A lone histidine marks this site, on a strand beside a proline-containing loop and a highly charged helix. The target is a DUF4936 family protein from Sphaerotilaceae, and the binder is an antibody Fv.

Target: MELYIYYRIAESDAQAFAAELDALVPRLTARCPGLRSRWLRRPESRDGMLTIMEIHHHPDGLPAAMVRDIEDLLSSWPASRVGPRHVEAFTELPHSTHPDVHRRSCD

Starting design: VH: QVQLQESGPGLVKPSETLSVTCTVSGGSVTADYVHWGWIRQPPGKGLEWIGSIYPNGSTNYNPSLKSRVTISVDTSKNQFSLKLSSVTAADTAVYYCARKVLIYDEEMGPSFTWVFDHWGQGTLVTVSS VL: DIQMTQSPSTLSASVGDSVTITCRASQSIEDYLAWYQQKPGKAPKLLIYKASNLHSGVPSRFSGSGSGTEFTLTISSLQPDDFATYYCQQEYTMLLTFGQGTKLEIK

Folding the sequences together gives this model.
Amino acid sequence: MELYIYYRIAESDAQAFAAELDALVPRLTARCPGLRSRWLRRPESRDGMLTIMEIHHHPDGLPAAMVRDIEDLLSSWPASRVGPRHVEAFTELPHSTHPDVHRRSCD
Amino acid sequence: QVQLQESGPGLVKPSETLSVTCTVSGGSVTADYVHWGWIRQPPGKGLEWIGSIYPNGSTNYNPSLKSRVTISVDTSKNQFSLKLSSVTAADTAVYYCARKVLIYDEEMGPSFTWVFDHWGQGTLVTVSS
Amino acid sequence: DIQMTQSPSTLSASVGDSVTITCRASQSIEDYLAWYQQKPGKAPKLLIYKASNLHSGVPSRFSGSGSGTEFTLTISSLQPDDFATYYCQQEYTMLLTFGQGTKLEIK
Repeated sequence: MELYIYYRIAESDAQAFAAELDALVPRLTARCPGLRSRWLRRPESRDGMLTIMEIHHHPDGLPAAMVRDIEDLLSSWPASRVGPRHVEAFTELPHSTHPDVHRRSCD
Repeated sequence: QVQLQESGPGLVKPSETLSVTCTVSGGSVTADYVHWGWIRQPPGKGLEWIGSIYPNGSTNYNPSLKSRVTISVDTSKNQFSLKLSSVTAADTAVYYCARKVLIYDEEMGPSFTWVFDHWGQGTLVTVSS
Repeated sequence: DIQMTQSPSTLSASVGDSVTITCRASQSIEDYLAWYQQKPGKAPKLLIYKASNLHSGVPSRFSGSGSGTEFTLTISSLQPDDFATYYCQQEYTMLLTFGQGTKLEIK
């Protein structure tokens, strides 16, 4: 399971947000060993608001206890967040490793 | 089972600082998945959120009170406290401390919510000369 | 700030009645709404979270609905213990606000 979490901040807070995130990532890594996290932004703001996409993935999967730990650390942050964290959970879509797949050109 | 108990001065003079302390028992003030909040209720009036404090020490305050409010934690006493400076008669209220907990349920899907699931009994603080 | 407005301010009803209390938000709060019950001289008690989910131990005669800006709390088959004041509260933002309350009185 992977988490895709989006929310908005005021564009004027982007620099402060990045600084807060730099301080937070070591705490997240210590509490959630092996967790891999990324923070992306939309290239363009809308109405002075910046959309953030926060992504969490773990090579061994993402158990419910770790999901709760992520929210415990991040749900109150940043102070500049305008609305809720919209959480989307995804799992790997099963697909075939049938030998014929290797013969298909550039699909 | 967690229990919360407010302790306050009862009477505070105008322009002074109101201070209320919440003692946590049956749990830790530093527990994971928990935030702490202060809510007040003027006599005969509705509930007003004052502020919340989070495990990392950060706070959010009601904008109408923000310049006068400080919320802090004392881990050695298992307590968290509210200070409200420069009080007037409008600050007369019952002051509640409350616990917020994270609710996550796979049946709720990808959403999380934080709710006040336990409240202290409240303590009346009167601001009067 | 997000303003929460409840109606009616006071509601009179008899044991066995069904009643509905309305809460309106000044902007969309999606489903980030909680309902609390408060009896005189007592602390509030959580009834419903995320607009429609009953908190543990709350009787099934309580139900909540709504999303966006309009929400309802419905109490079917009123019991003597249900005569109290009810508050809605948004947590769409980290700056929480309560409705002004609805007092449910015995007729």

Structures, and every gain or loss in binding, are computed rather than measured. Numbering is sequential along each chain. Binder residues carry VH or VL; all others are the target's.

## Variant 1

Problem: The starting design, the first running best, has no reliable pose. Does VL Tyr92 to Ala, in CDR-L3, give the target a stronger partner?

Solution: No, a weaker one is predicted. The pose stays unresolved, so contacts cannot explain why.

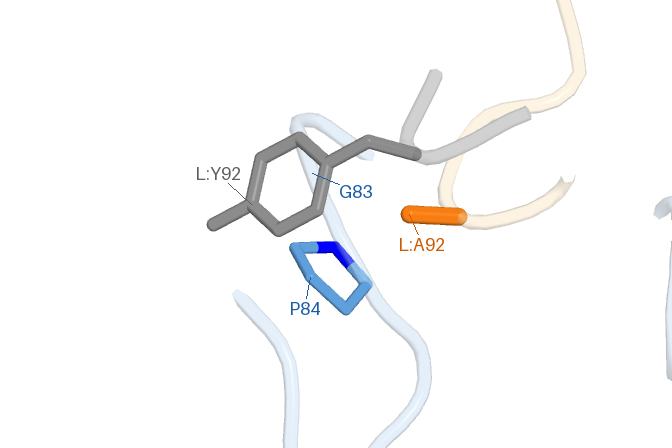
VL Tyr92 to Ala near Gly83 and Pro84, with the old side chain gray, the new orange and target residues blue. Throughout, dashed lines are the polar contacts of just the one model drawn; some don't hold up in repeat predictions, and the text doesn't count them.

## Variant 2

Problem: Do VH Pro110 to Ser and VH Phe112 to Leu, at CDR-H3 positions without established contacts, reduce affinity?

Solution: Yes, predicted affinity decreases. No dependable pose emerges, and neither edit can be blamed alone.

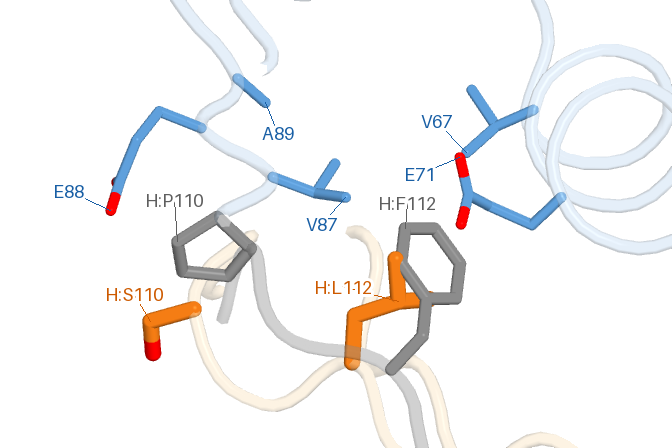
VH Pro110 to Ser and VH Phe112 to Leu near Val67, Glu71 and Val87.

## Variant 3

Problem: Is a variant with VH Asn56 to Ser and VH Ser58 to Gly, in CDR-H2 and likewise without known contacts, worse at binding?

Solution: Yes, it is predicted to be worse. Its placement is too uncertain to suggest a reason.

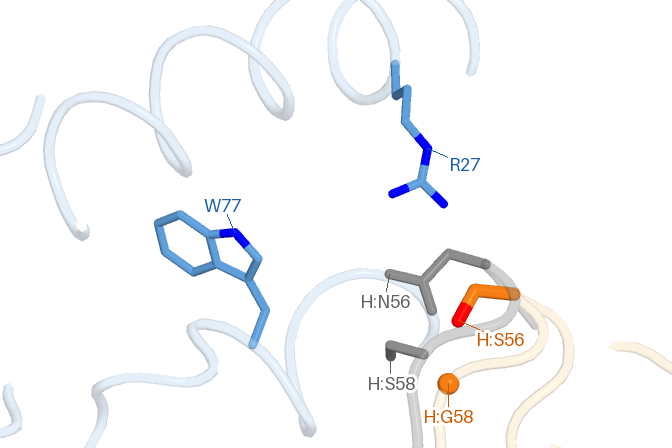
VH Asn56 to Ser and VH Ser58 to Gly near Arg27 and Trp77.

## Variant 4

Problem: VL Met94, in CDR-L3, has no established partner. Does VL Met94 to Lys loosen the binder's hold?

Solution: No, the modelled hold becomes firmer, making this the running best. A pose appears, with the lysine hydrogen-bonding to the backbone of Ser76 and Pro78. Its amine probably suits the loop's carbonyls enough to offset repulsion from nearby Arg81.

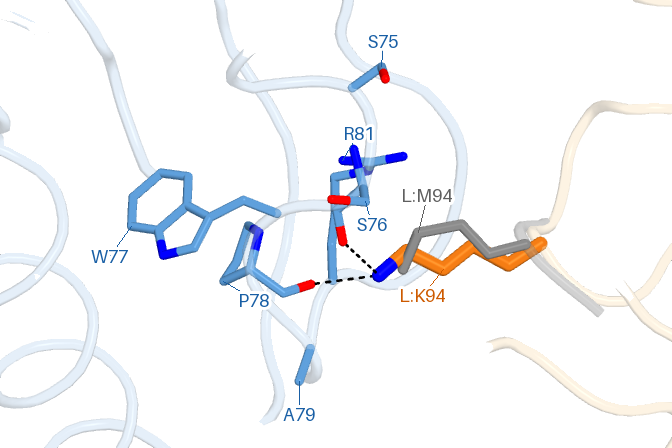
VL Met94 to Lys near Ser76, Pro78 and Arg81.

## Variant 5

Problem: In CDR-H3, VH Glu106 grazes Ala64, while VH Phe112 rests against Val67, Arg68, Glu71 and Val87. Would you expect VH Glu106 to Ile with VH Phe112 to Tyr to help engagement?

Solution: No, the pair is predicted to hinder it greatly. The pose becomes unreliable. The added hydroxyl may fit poorly beside the valines, but either edit could be responsible.

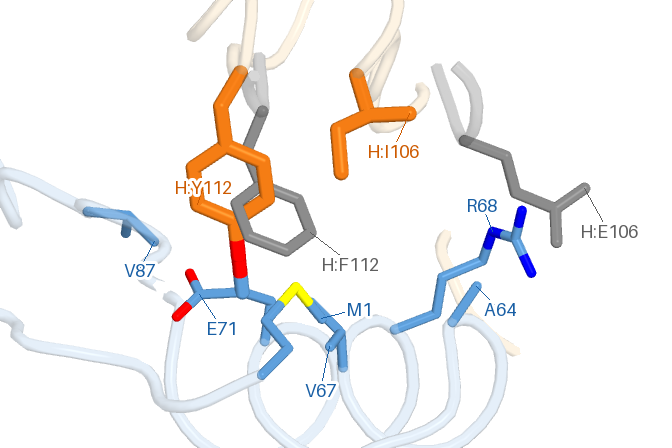
VH Glu106 to Ile and VH Phe112 to Tyr near Ala64, Val67 and Val87.

## Variant 6

Problem: VH Asn60 (CDR-H2) and VH Met108 (CDR-H3) make no lasting contact. True or false: with VH Asn60 to Tyr and VH Met108 to Ser, the binder no longer binds as well.

Solution: False; predicted binding improves, and both edits are kept. The tyrosine hydrogen-bonds to the Ser76 backbone, the serine stays unengaged, and VH Asp32 now packs against Arg31. Tyrosine's reach may help, though the edits are not separated.

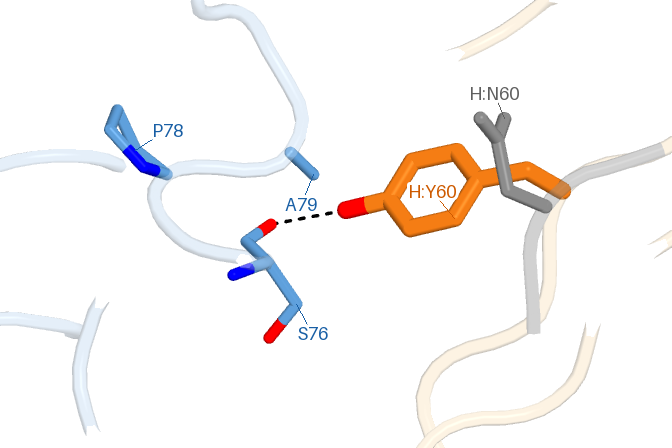
VH Asn60 to Tyr near Ser76, Pro78 and Ala79.

## Variant 7

Problem: VH Ser111, in CDR-H3, has no stable contact. Does VH Ser111 to Pro give the target a stronger partner?

Solution: No, a far weaker one is predicted. The pose is no longer dependable. Directly after VH Pro110, a second proline may stiffen the loop into an unsuitable shape.

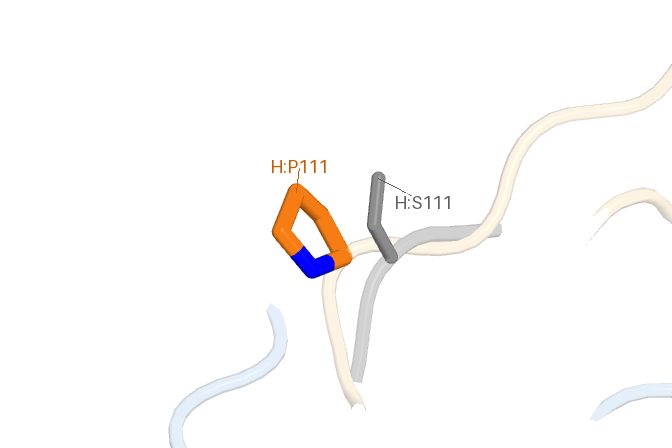
VH Ser111 to Pro, with no target residue close enough to draw.

## Variant 8

Problem: In CDR-H3, VH Val101 makes no consistent contact, and VH Pro110 lies against Val87 and Ala89. Do VH Val101 to Arg and VH Pro110 to Ile reduce affinity?

Solution: No, computed affinity increases, and both carry forward. The isoleucine keeps both contacts and adds Met1, the arginine finds no steady partner, and VH Asp32 loses its packing on Arg31. Isoleucine plausibly covers this hydrophobic patch better, but neither edit is tested alone.

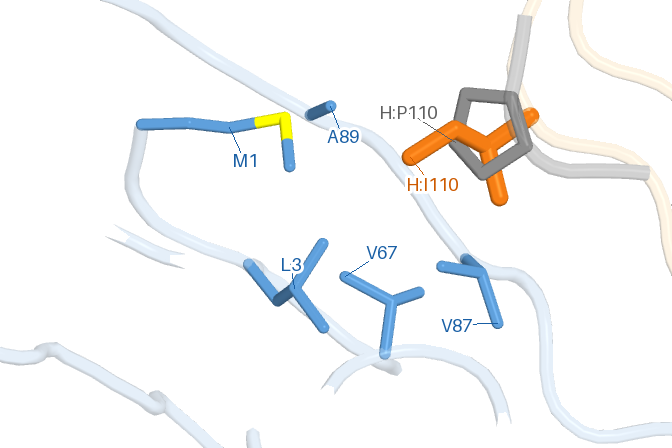
VH Pro110 to Ile near Met1, Val87 and Ala89.

## Variant 9

Problem: VH Leu102, in CDR-H3, packs against Glu71, and VL Lys94 bonds to the Ser76 and Pro78 backbone. Is a variant with VH Leu102 to Tyr and VL Lys94 to Asp worse at binding?

Solution: Yes, it is predicted to be much worse. No trustworthy pose remains. Aspartate might seem to suit Arg81, yet cannot donate hydrogen bonds to carbonyls; the bulkier tyrosine may also contribute.

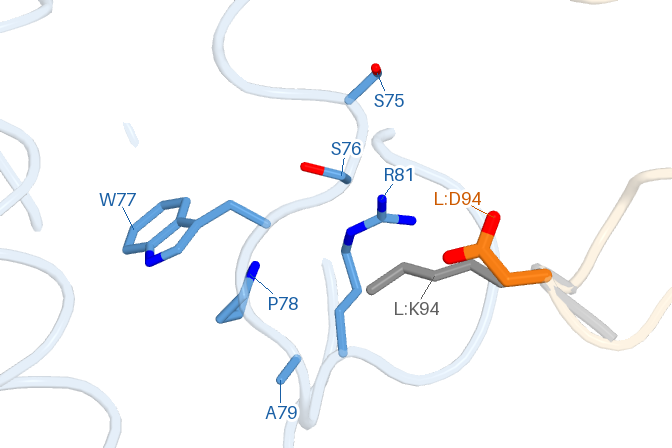
VL Lys94 to Asp near Ser76, Pro78 and Arg81, overlaid on the earlier design's pose.

## Variant 10

Problem: VH Tyr60 hydrogen-bonds to the Ser76 backbone. Does VH Tyr60 to Asp loosen the hold?

Solution: Yes, the modelled hold is reduced. Aspartate, probably too short, makes no lasting contact, and VH Asn56 also loses its bond to Ser76. New contacts, VH His35 with Ser75 and VH Leu102 with Arg68, apparently fail to compensate.

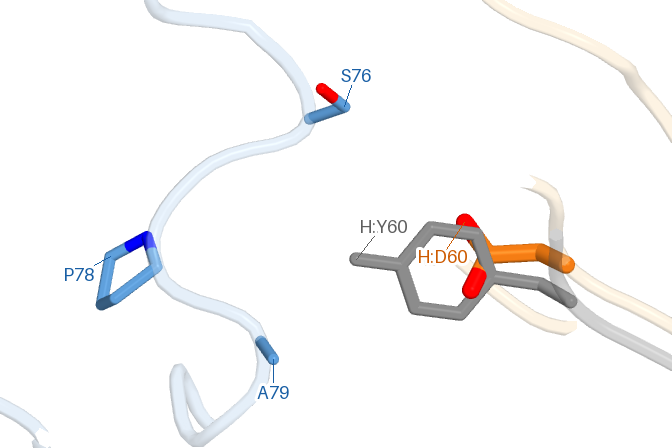
VH Tyr60 to Asp near Ser76, Pro78 and Ala79.

## Variant 11

Problem: Would you expect VH Tyr60 to Lys, replacing that same Ser76 partner, to help engagement?

Solution: No, it should hinder engagement severely, by prediction. Lysine only brushes Ala79, although VH His35 gains a bond to Ser75. A long, flexible donor seems a poor substitute for a hydroxyl on a rigid ring.

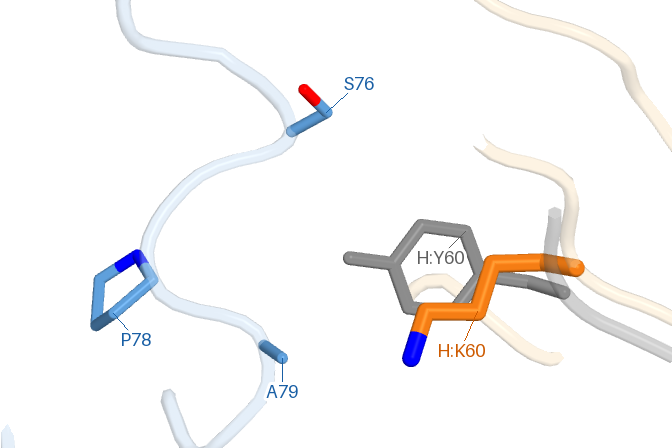
VH Tyr60 to Lys near Ser76, Pro78 and Ala79.

## Variant 12

Problem: VH Asp32, in CDR-H1, forms a salt bridge with Arg31 while lying near the like-charged Asp72. True or false: with VH Asp32 to Trp, the binder no longer binds as well.

Solution: True, predicted binding is far poorer. Tryptophan packs against Asp72 and Leu73, but the salt bridge goes, and VH Tyr33 loses its contacts with Arg68 and Asp69. The ring likely both sacrifices a charge pair and displaces its neighbour.

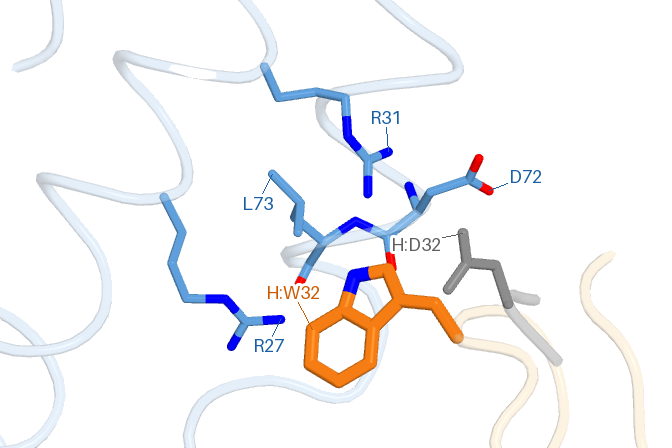
VH Asp32 to Trp near Arg31, Asp72 and Leu73, with the old binder overlaid on the new pose.

## Variant 13

Problem: Does VH Tyr60 to Leu, again replacing the residue bonded to Ser76, give the target a stronger partner?

Solution: No, a much weaker one is predicted. Leucine makes no stable contact, and the bond from VH Asn56 to Ser76 disappears. Hydrophobic bulk alone appears insufficient.

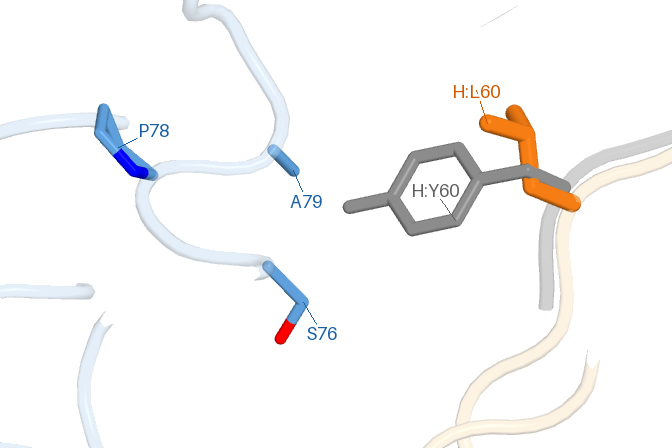
VH Tyr60 to Leu near Ser76, Pro78 and Ala79.

## Variant 14

Problem: VH Ser111 still lacks a steady contact, but the running best now carries VH Arg101 and VH Ile110. Does VH Ser111 to Pro reduce affinity here?

Solution: No, predicted affinity increases, and the edit is kept. Proline packs against Glu71 and Val87, and VH Trp114 gains a hydrogen bond to Glu71, while VH Phe112 leaves Val67, Arg68 and Glu71. The reversal from variant 7 suggests that proline fits once its neighbour is no longer proline, though VH Arg101 could matter too.

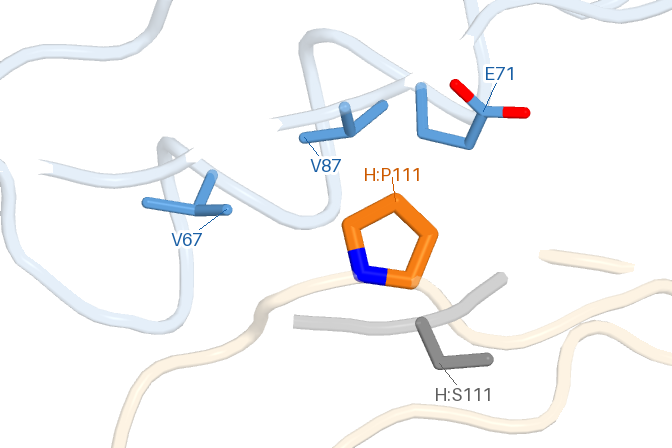
VH Ser111 to Pro near Val67, Glu71 and Val87.

## Variant 15

Problem: VH Asp32 pairs with Arg31, and VH Leu102 rests on Glu71. Is a variant with VH Asp32 to Gly and VH Leu102 to Gly worse at binding?

Solution: Yes, it is computed to be worse. VH Gly32 just grazes Asp72, and VH Gly102 makes no steady contact. VH Tyr33 loses packing on Asp69, and VH Trp114 its Glu71 bond and Asp72 packing. Together the glycines probably loosen the grip on the helix, despite gains at VH His35 and VH Ile110.

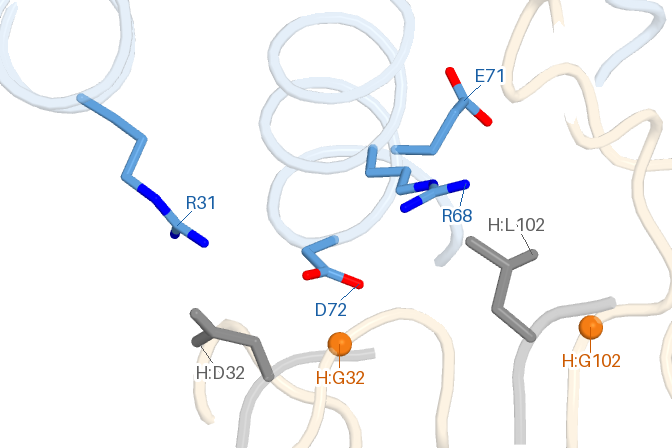
VH Asp32 to Gly and VH Leu102 to Gly near Arg31, Glu71 and Asp72.

## Variant 16

Problem: VH Tyr104, in CDR-H3, lies against Arg68, and VL Lys94 bonds to the Ser76 and Pro78 backbone. Do VH Tyr104 to Glu and VL Lys94 to Gln loosen the hold?

Solution: Yes, the modelled hold is greatly reduced. Glutamate keeps the Arg68 packing and adds a salt bridge, while glutamine bonds only to Ser76. The new charge pair apparently cannot make up for the lost ring, the lost amine, or both.

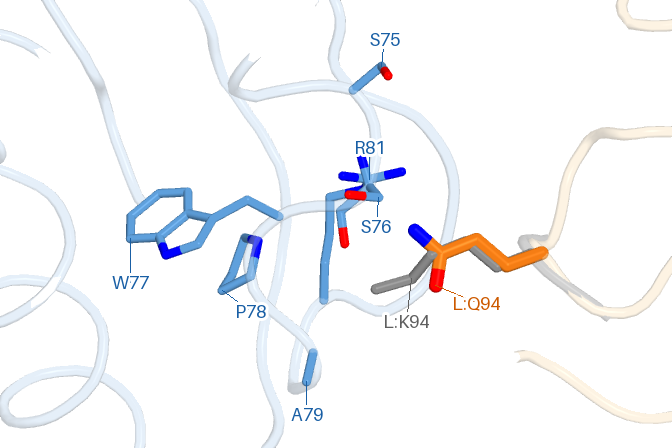
VL Lys94 to Gln near Ser76, Pro78 and Arg81.

## What this target wants

Variant 14 is the overall best, predicted to bind far better than the start, with moderate confidence in its interface. It carries VL Lys94 and VH Tyr60, Arg101, Ser108, Ile110 and Pro111.

Final design: VH: QVQLQESGPGLVKPSETLSVTCTVSGGSVTADYVHWGWIRQPPGKGLEWIGSIYPNGSTYYNPSLKSRVTISVDTSKNQFSLKLSSVTAADTAVYYCARKRLIYDEESGIPFTWVFDHWGQGTLVTVSS VL: DIQMTQSPSTLSASVGDSVTITCRASQSIEDYLAWYQQKPGKAPKLLIYKASNLHSGVPSRFSGSGSGTEFTLTISSLQPDDFATYYCQQEYTKLLTFGQGTKLEIK

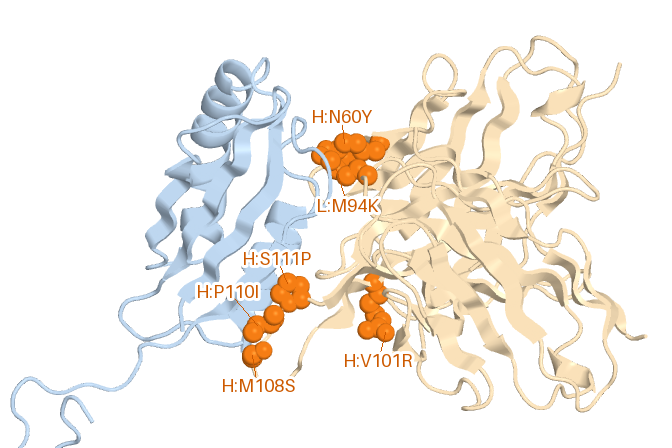
The final complex, target pale blue and binder pale orange, with side chains that differ from the start as orange spheres.

At the Ser76 loop, the predictions favor long side chains that hydrogen-bond to backbone: lysine at VL 94, despite Arg81, and tyrosine at VH 60, with VH Tyr54 packing alongside. On the helices, they favor VH Asp32 opposite Arg31, VH Leu102 against Glu71, and aromatic VH Tyr33, Tyr104 and Trp114 along the stretch from Arg68 to Ser75.

Near Val87 and Ala89, they favor nonpolar VH Ile110 followed by VH Pro111. VL Tyr32 and VL Tyr92 cover Pro84, and VL Glu30 hydrogen-bonds to the lone histidine, His86, though of these three only VL Tyr92 is tested.

They disfavor aspartate, lysine or leucine at VH 60, tryptophan at VH 32, alanine at VL 92, consecutive prolines at VH 110 and 111, and, on evidence from paired edits only, replacing VL Lys94.